Arginine is the signature residue of this site on the HipA N-terminal domain-containing protein from Actinomycetes. It recurs across helices, a strand and a loop, offering both a positive charge and a long stem against which other side chains can pack.

The target sequence is MTDLEALRRVRGADVYKAGCLAASITRAKGGGTEFAYLPGYSGDPVASTLPVDAAPVISASGSVPAFFAGLLPEGHRLTVLRRAVKTSVNDELSLLLAVGADAPGDVQVYPSADSS

The starting design, a 93-residue minibinder, is SEEYMMRRAAEEAVEKGMTDDEVVKYAFEQLKKMFSSEDGKEVMKLNEKEIKEDIEFAVELGDISDPEFLFNLLEDIYEMIEIFVDDYIEANQ

Folding the sequences together gives this model.
């Protein structure tokens, strides 16, 4: 099992906004994911669709919120990424973790230290 | 179709009240039926432990009393196995 393949077993992600730890994305009961701002986070929203004062966002069937799904490659590049991770197109958290540290803009996503 | 097979398998597992361990074994055997080519059979044999571990991870996170969850699990593992088969074929060219 390669380091990329090991992303299938990662339970959570740390989300940075403008260099500050802002939120987590975790695998949720039921097979989806949960996006939530950290308690006490007072910086800018990660995205306009994810206001800081909103309740946690539950995404079904391995999906992540649309802003994060938009960070994923498309077409041929998605196919290559999916083969490197060896996962379903529906396992968006693993795919996000494979590219999230190098995402353009001021939002980066890393595997959580607590994910094991 | 494989989709119909996955839905039927999911409904049967829920109807029978399978435990986590029973679901792992049952899901693997159902997926094995869907990969019946010579290469597919070999991939299922060579990767049985890893595939079952991926099923176990998914079962741990989900609700095996929900047939839609089990269907989505089977679909996701099916897509992973397709990659295992593609890699196997490329490695043996």
């Amino acid at each position: 099992m390669t380091d990329l393949e090991a992303l299938r077993r990662v339970r959570g992600a740390d989300v940075y906004k403008a260099g500050c730890l802002a939120a987590s994305i975790t695998r949720a009961k039921g097979g989806g994911t949960e996006f939530a701002y950290l308690p006490g986070y007072s910086g800018d929203p990660v995205a306009s669709t994810l206001p800081v004062d909103a309740a946690p966002v539950i995404s079904a069937s391995g999906s992540v919120p649309a802003f994060f799904a938009g960070l994923l490659p498309e077409g041929h590049r998605l196919t290559v990424l999916r083969r490197a991770v060896k996962t379903s197109v529906n396992d968006e958290l693993s795919l996000l973790l494979a590219v999230g540290a190098d995402a353009p803009g001021d939002v980066q996503v890393y595997p959580s230290a607590d994910s094991s | 179709s494989e989709e119909y097979m996955m839905r039927r398998a999911a409904e049967e597992a829920v109807e029978k009240g399978m435990t986590d361990d029973e679901v792992v074994k049952y899901a693997f055997e159902q997926l094995k039926k869907m990969f019946s080519s010579e290469d597919g059979k070999e991939v299922m044999k060579l990767n049985e432990k890893e595939i079952k571990e991926d099923i176990e991870f998914a079962v741990e996170l989900g609700d095996i009393s929900d047939p839609e969850f089990l269907f989505n699990l089977l679909e996701d593992i099916y897509e992973m196995i397709e990659i295992f088969v593609d890699d196997y074929i490329e490695a043996n060219q």

The structures here are computed, so every effect on binding is a prediction rather than a measurement. The binder faces the target mainly with helices 3 and 4. Each variant is compared with the parent, the best design so far, and every substitution is in the binder.

The first variant, F69Q, replaces a helix 4 phenylalanine that rests against the target's Gly30. Affinity is expected to stay about the same. Gln69 makes the same contact, suggesting that it does not require an aromatic ring.

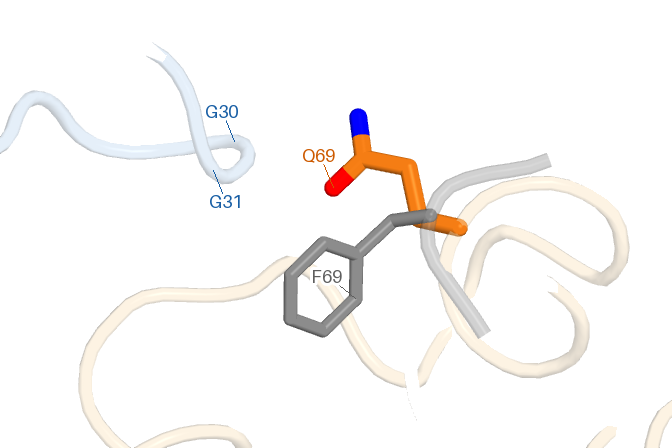
F69Q near the target's Gly30 and Gly31, with the old side chain gray, the new one orange and target residues blue. Each close-up shows one of several predicted models, with close polar atoms joined by dashes; the description keeps to bonds found in a majority of the models.

L61F and D86E are made together. Leu61, in helix 3, packs against the target's Arg27 and shares a backbone hydrogen bond with Gly30, while Asp86 only grazes the target's Arg83. Little change in affinity is expected. Phe61 adds contacts with Arg11 and the Gly31 backbone, and Glu86 stays peripheral, so more contact need not mean a better design.

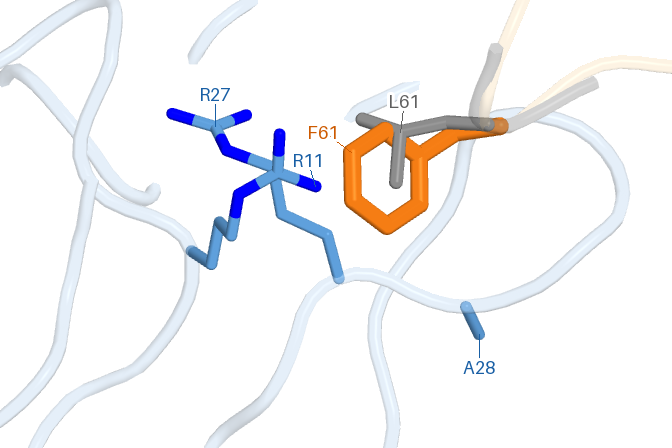
L61F with the target's Arg11, Arg27 and Ala28.

D54R reverses the charge of a helix 3 aspartate that forms salt bridges with the target's Arg8 and Arg9. This is expected to reduce affinity sharply. No reliable binding arrangement emerges, probably because a positive side chain now faces the arginines that the carboxylate held.

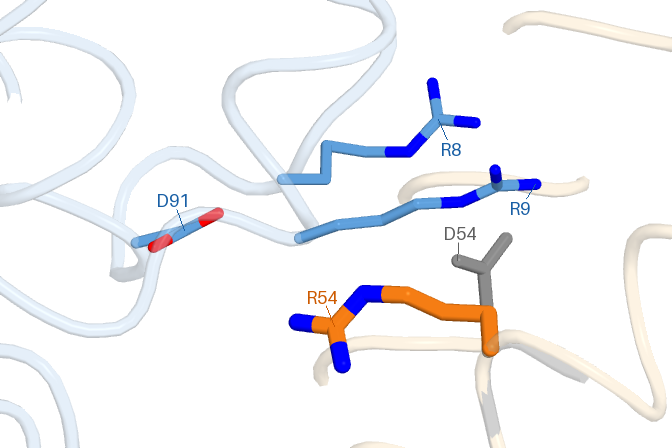
D54R with the target's Arg8, Arg9 and Asp91.

L61T puts a small, branched residue in place of the leucine that touches the target's Arg27 and Gly30. The substitution is expected to enhance affinity, and this variant becomes the parent. Thr61 packs against Arg11 and gives up the Gly30 hydrogen bond, while the binder's Asp63 gains a backbone hydrogen bond with Lys29 and Phe69 now meets Gly31. Threonine may let the neighboring binder loop settle differently against the target.

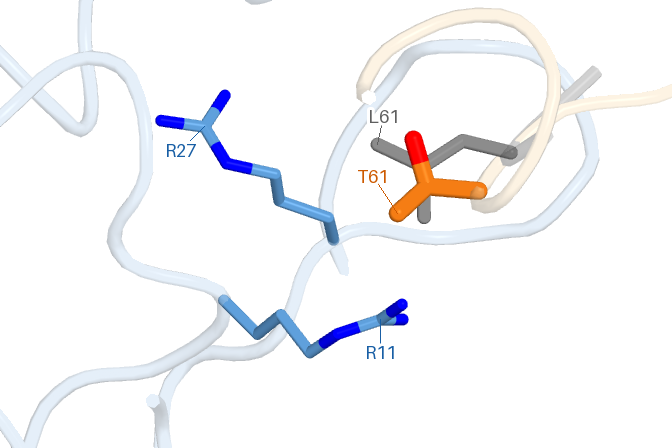
L61T with the target's Arg11 and Arg27.

The next variant combines E11A, at a helix 1 position with no lasting target contact, and E79P in helix 4. Glu79 forms a salt bridge with the target's Arg82 and hydrogen bonds with Ser88 and the Val89 backbone. The pair is expected to reduce affinity greatly. Pro79 merely packs against Ser88, and the binder's Asp76 loses its hold on that serine. Proline, which lacks a carboxylate and disrupts helices, is the likelier cause, though the two changes are not separated.

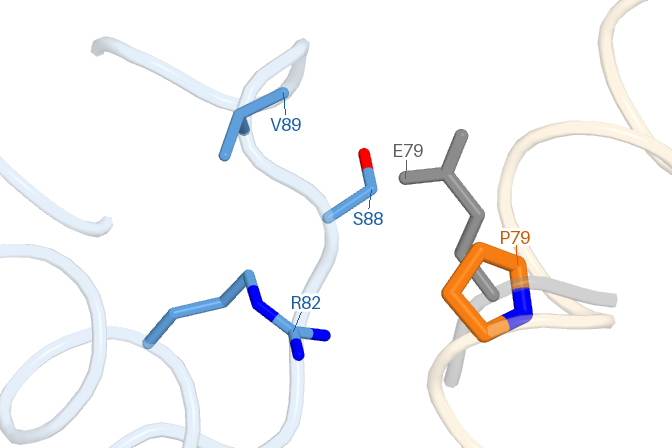
E79P with the target's Arg82, Ser88 and Val89.

E79S shortens the same glutamate, alongside I83M at an isoleucine lying against the target's Arg82, Arg83 and Lys86. Expected affinity is essentially unchanged. Ser79 hardly reaches Ser88, but Met83 keeps the isoleucine's partners and the binder's Met80 gains contact with Lys86. That packing might offset the lost polar bonds.

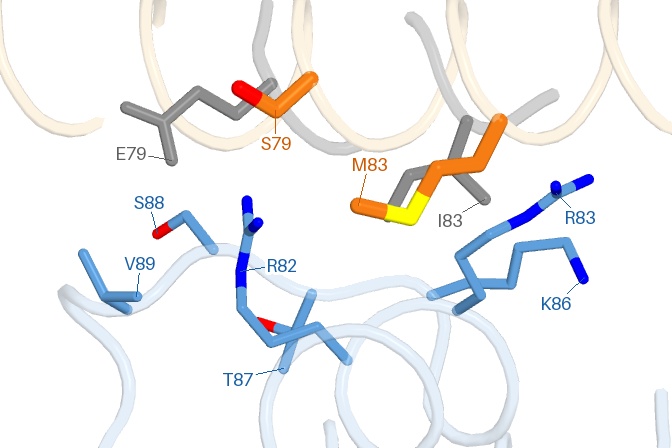
E79S and I83M with the target's Arg82, Arg83 and Lys86 through Val89.

D54Y and M80L alter the aspartate that bridges the target's Arg8 and Arg9 and a helix 4 methionine that packs against Arg8. Together they are expected to reduce affinity severely, and the binder has no dependable placement. Tyrosine brings bulk without negative charge, a plausible cause, although Leu80 may contribute.

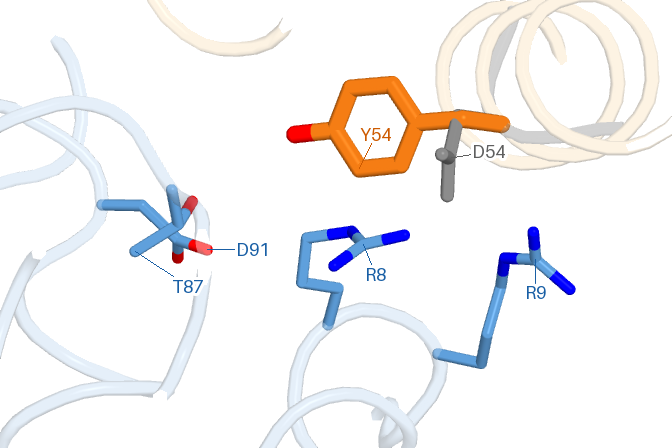
D54Y overlaid on the parent's pose, with the target's Arg8, Arg9, Thr87 and Asp91.

D54F places phenylalanine at the same salt-bridging position, with D86E again at the fringe of the target's Arg83. This variant is expected to reduce affinity by a wide margin, with no convincing complex. Since D86E appeared earlier in a neutral variant, suspicion falls on the loss of Asp54. Rings can stack on arginine, but here they seem a poor replacement for a carboxylate.

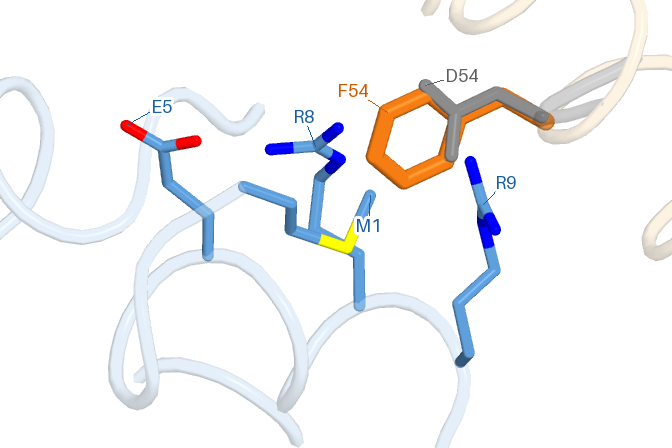
D54F overlaid on the parent's pose, with the target's Met1, Glu5, Arg8 and Arg9.

E50K is paired with D76E. Glu50, in helix 3, touches the target's Met1, lies near the like-charged Glu5, forms a salt bridge with Arg8 and bonds to Arg9 through its backbone. Asp76, in helix 4, hydrogen bonds with Ser88. The combination is expected to reduce affinity drastically and leaves the binder's position uncertain. Lysine may repel the arginines, or the longer Glu76 may fit poorly against Ser88.

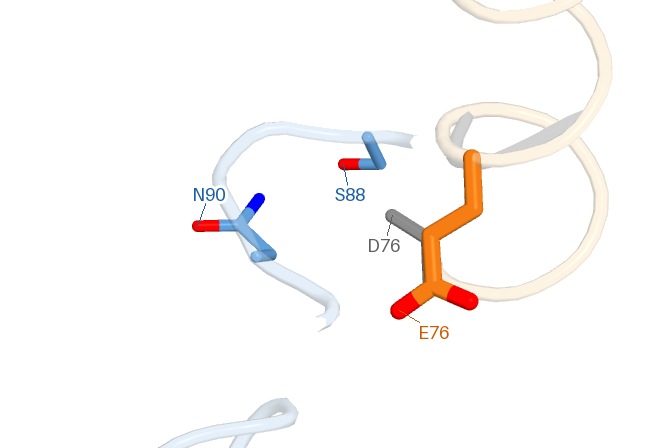
D76E overlaid on the parent's pose, with the target's Ser88 and Asn90.

E60R and E79D change the glutamates that pair with the target's Arg11 and Arg82, from helices 3 and 4 respectively. They are expected to reduce affinity steeply, and no trustworthy pose is found. Arg60 would confront a like charge and Asp79 has a shorter reach, so either could be responsible.

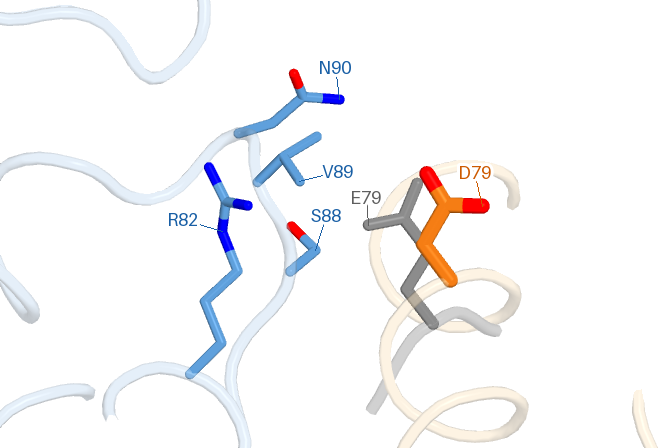
E79D with the target's Arg82, Ser88, Val89 and Asn90.

E50P, on its own, removes the glutamate beside the target's Met1, Glu5, Arg8 and Arg9. It is expected to reduce affinity. Pro50 keeps only the backbone hydrogen bond to Arg9. The missing Arg8 salt bridge may matter, as may the strain that proline places on a helix.

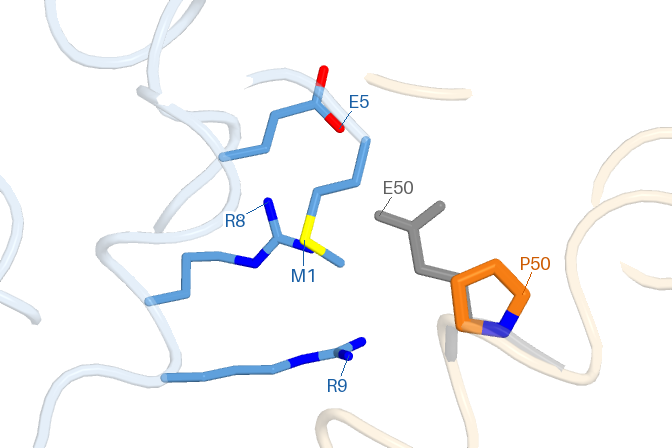
E50P with the target's Met1, Glu5, Arg8 and Arg9.

F57M and F69P replace two phenylalanines. Phe57, in helix 3, lies against the target's Arg9, Arg11 and Arg27, and Phe69 touches Gly31. The variant is expected to reduce affinity markedly and has no well-defined binding mode. Flexible methionine may be unable to mimic a flat ring among the arginines, and proline may disturb helix 4.

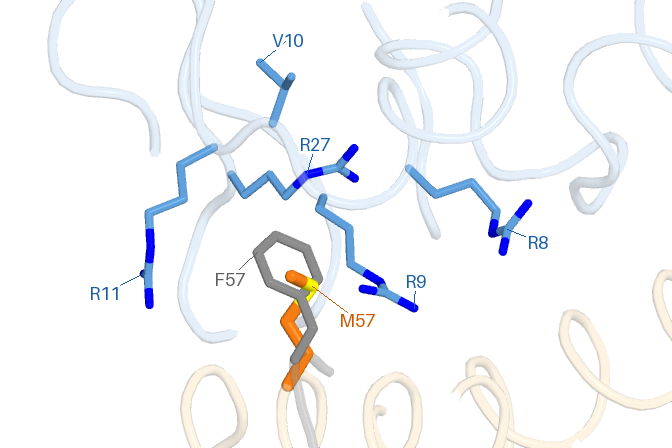
F57M overlaid on the parent's pose, with the target's Arg8 through Arg11 and Arg27.

E79D returns, shortening the partner of the target's Arg82, now with D87M at a helix 4 aspartate that bridges Arg83 and Lys86. This pairing is expected to reduce affinity greatly. Asp79 still bonds to Ser88 but loses Arg82 and Val89, while Met87 only packs against Lys86. Salt bridges vanish at both positions, which probably explains the result without showing which matters more.

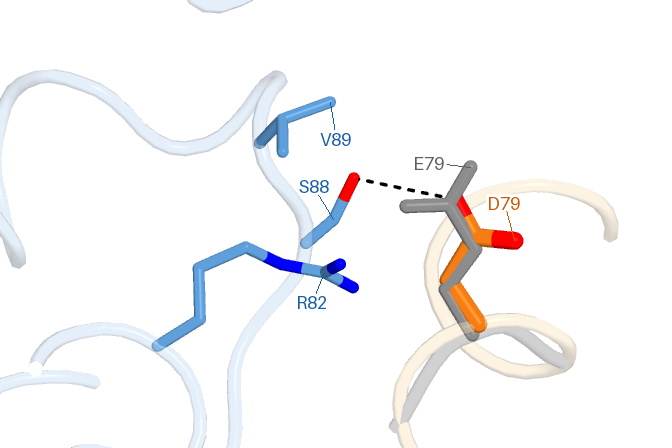
E79D with the target's Arg82, Ser88 and Val89.

G62D adds a side chain in the loop after helix 3, where the glycine backbone hydrogen bonds to the target's Lys29. The change is expected to reduce affinity. Asp62 bonds to the backbone of Gly30 and Gly31, but the binder's Asp63 loses its bond with Lys29 and Phe69 leaves Gly31. Glycine may permit a loop shape that aspartate cannot easily adopt.

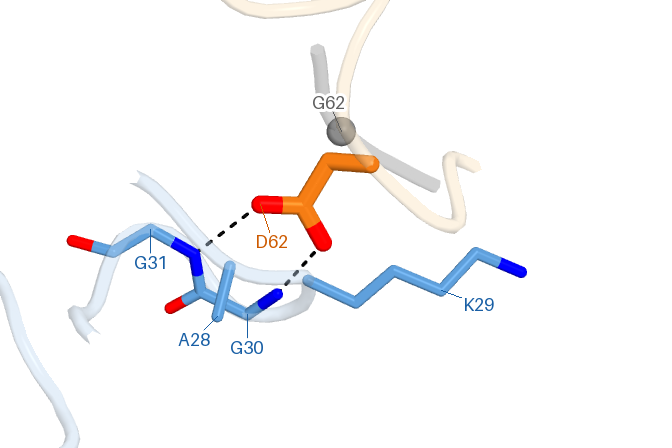
G62D with the target's Ala28 through Gly31.

F57A strips away the ring that sits among the target's Arg9, Arg11 and Arg27. Alone, it is expected to reduce affinity sharply, and the binder no longer docks convincingly. A methyl group cannot cover these long side chains, so the broad face of phenylalanine appears to be an anchor.

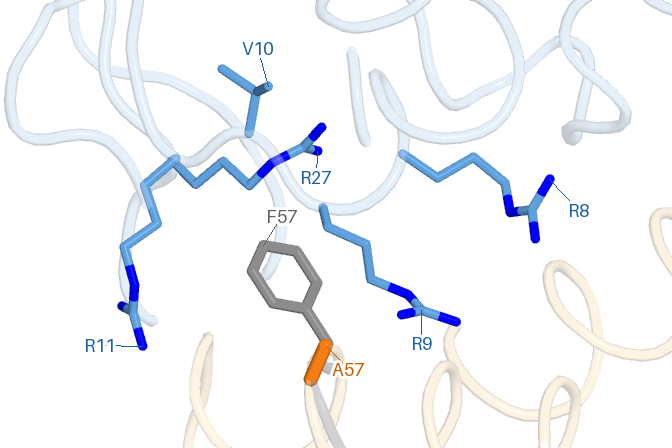
F57A overlaid on the parent's pose, with the target's Arg8 through Arg11 and Arg27.

A58K changes a helix 3 alanine with no persistent target contact, and F69L replaces the ring touching the target's Gly31. The pair is expected to enhance affinity, and both substitutions pass into the new parent. Lys58 makes no steady contact either, Leu69 rests on Gly30, and the binder's Asp54 gains packing against Arg8, although Asp63 loses its bond with Lys29. These small shifts do not clearly explain the gain, and neither substitution can be credited alone.

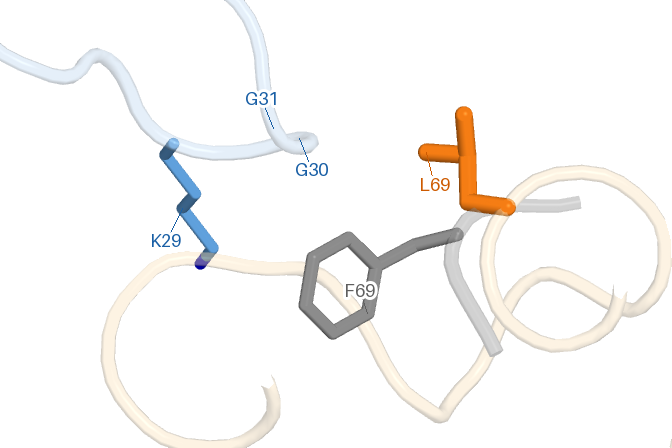
F69L with the target's Lys29, Gly30 and Gly31.

E79N puts a shorter, neutral amide in place of the glutamate that links the target's Arg82, Ser88 and Val89. It is expected to reduce affinity. Asn79 only brushes Arg82 and Ser88. Taken with the aspartate variants, this suggests that both reach and charge are useful, though serine was tolerated in the company of Met83.

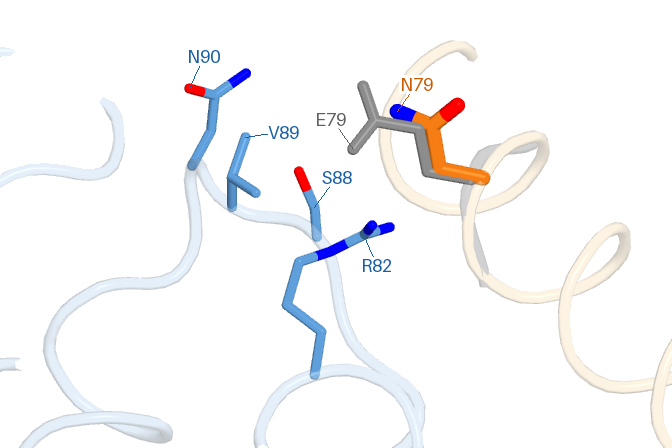
E79N with the target's Arg82, Ser88, Val89 and Asn90.

E50Q neutralizes the glutamate paired with the target's Arg8, while E90D shortens a helix 4 glutamate paired with Arg83. The variant is expected to leave affinity much as it was. Gln50 makes only faint contacts, Asp90 keeps its salt bridge, and the binder's Thr61 and Asp86 gain backbone hydrogen bonds. The charge at position 50 therefore seems dispensable in this setting, and the earlier proline result may owe more to helix strain.

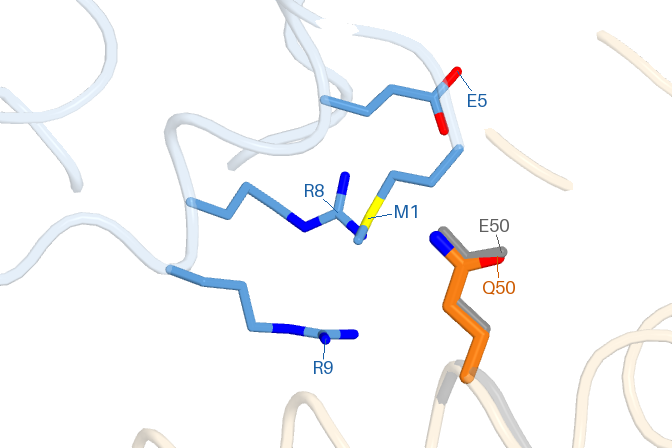
E50Q with the target's Met1, Glu5, Arg8 and Arg9.

E53D shortens a helix 3 glutamate that forms a salt bridge with the target's Arg9 in the current parent. No appreciable change in affinity is expected. Asp53 scarcely touches Arg9, so this bridge is probably secondary, perhaps because Asp54 engages the same arginine.

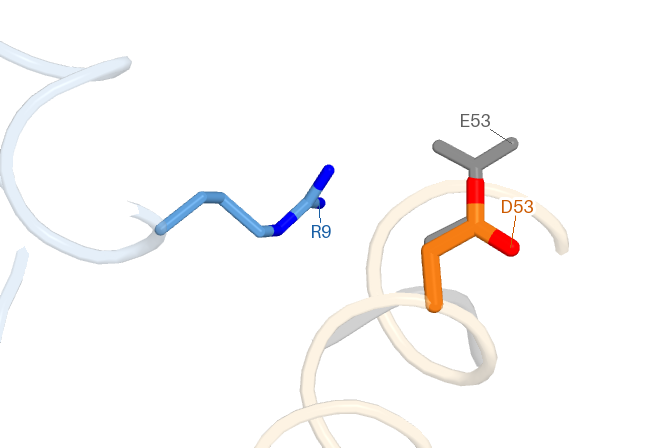
E53D with the target's Arg9.

The best design overall carries L61T, A58K and F69L. It has a confidently modeled interface, and its changes are expected to enhance affinity greatly over the starting design.

Its sequence is SEEYMMRRAAEEAVEKGMTDDEVVKYAFEQLKKMFSSEDGKEVMKLNEKEIKEDIEFKVETGDISDPELLFNLLEDIYEMIEIFVDDYIEANQ

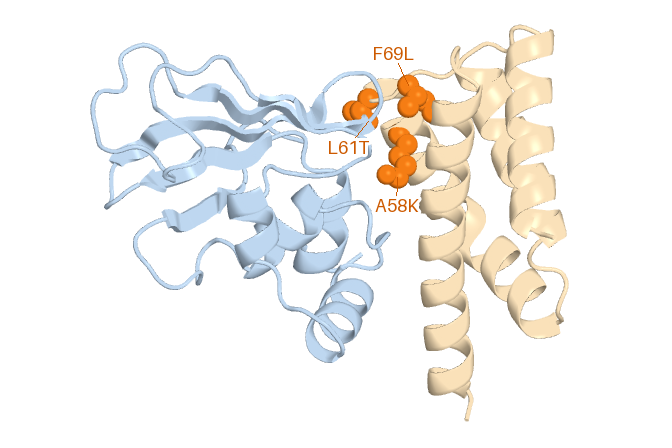
The final complex, with the target pale blue, the binder pale orange and side chains that differ from the start shown as orange spheres.

For this target, the predictions favor an acidic binder face with well-placed nonpolar packing. On helix 3, the clearest needs are a carboxylate at position 54 for the target's Arg8 and Arg9, and a broad ring at 57 against Arg9, Arg11 and Arg27. On helix 4, glutamate is preferred at 79, where it reaches Arg82, Ser88 and Val89, with isoleucine or possibly methionine packing nearby at 83. The binder's Glu60, Asp76 and Asp87 seem worth keeping, though each was changed only alongside another residue.

Near the target's Lys29 to Gly31 segment, the models favor threonine at binder position 61, glycine at 62, and leucine at 69 together with lysine at 58. Positions 53, 86 and 90 appear to accept either acidic residue, and 50 may accept glutamine. The changes to avoid, on these predictions, are positive charges facing the target's arginines, prolines in the contacting helices, aromatic bulk at 54, a small side chain at 57, and aspartate or asparagine at 79.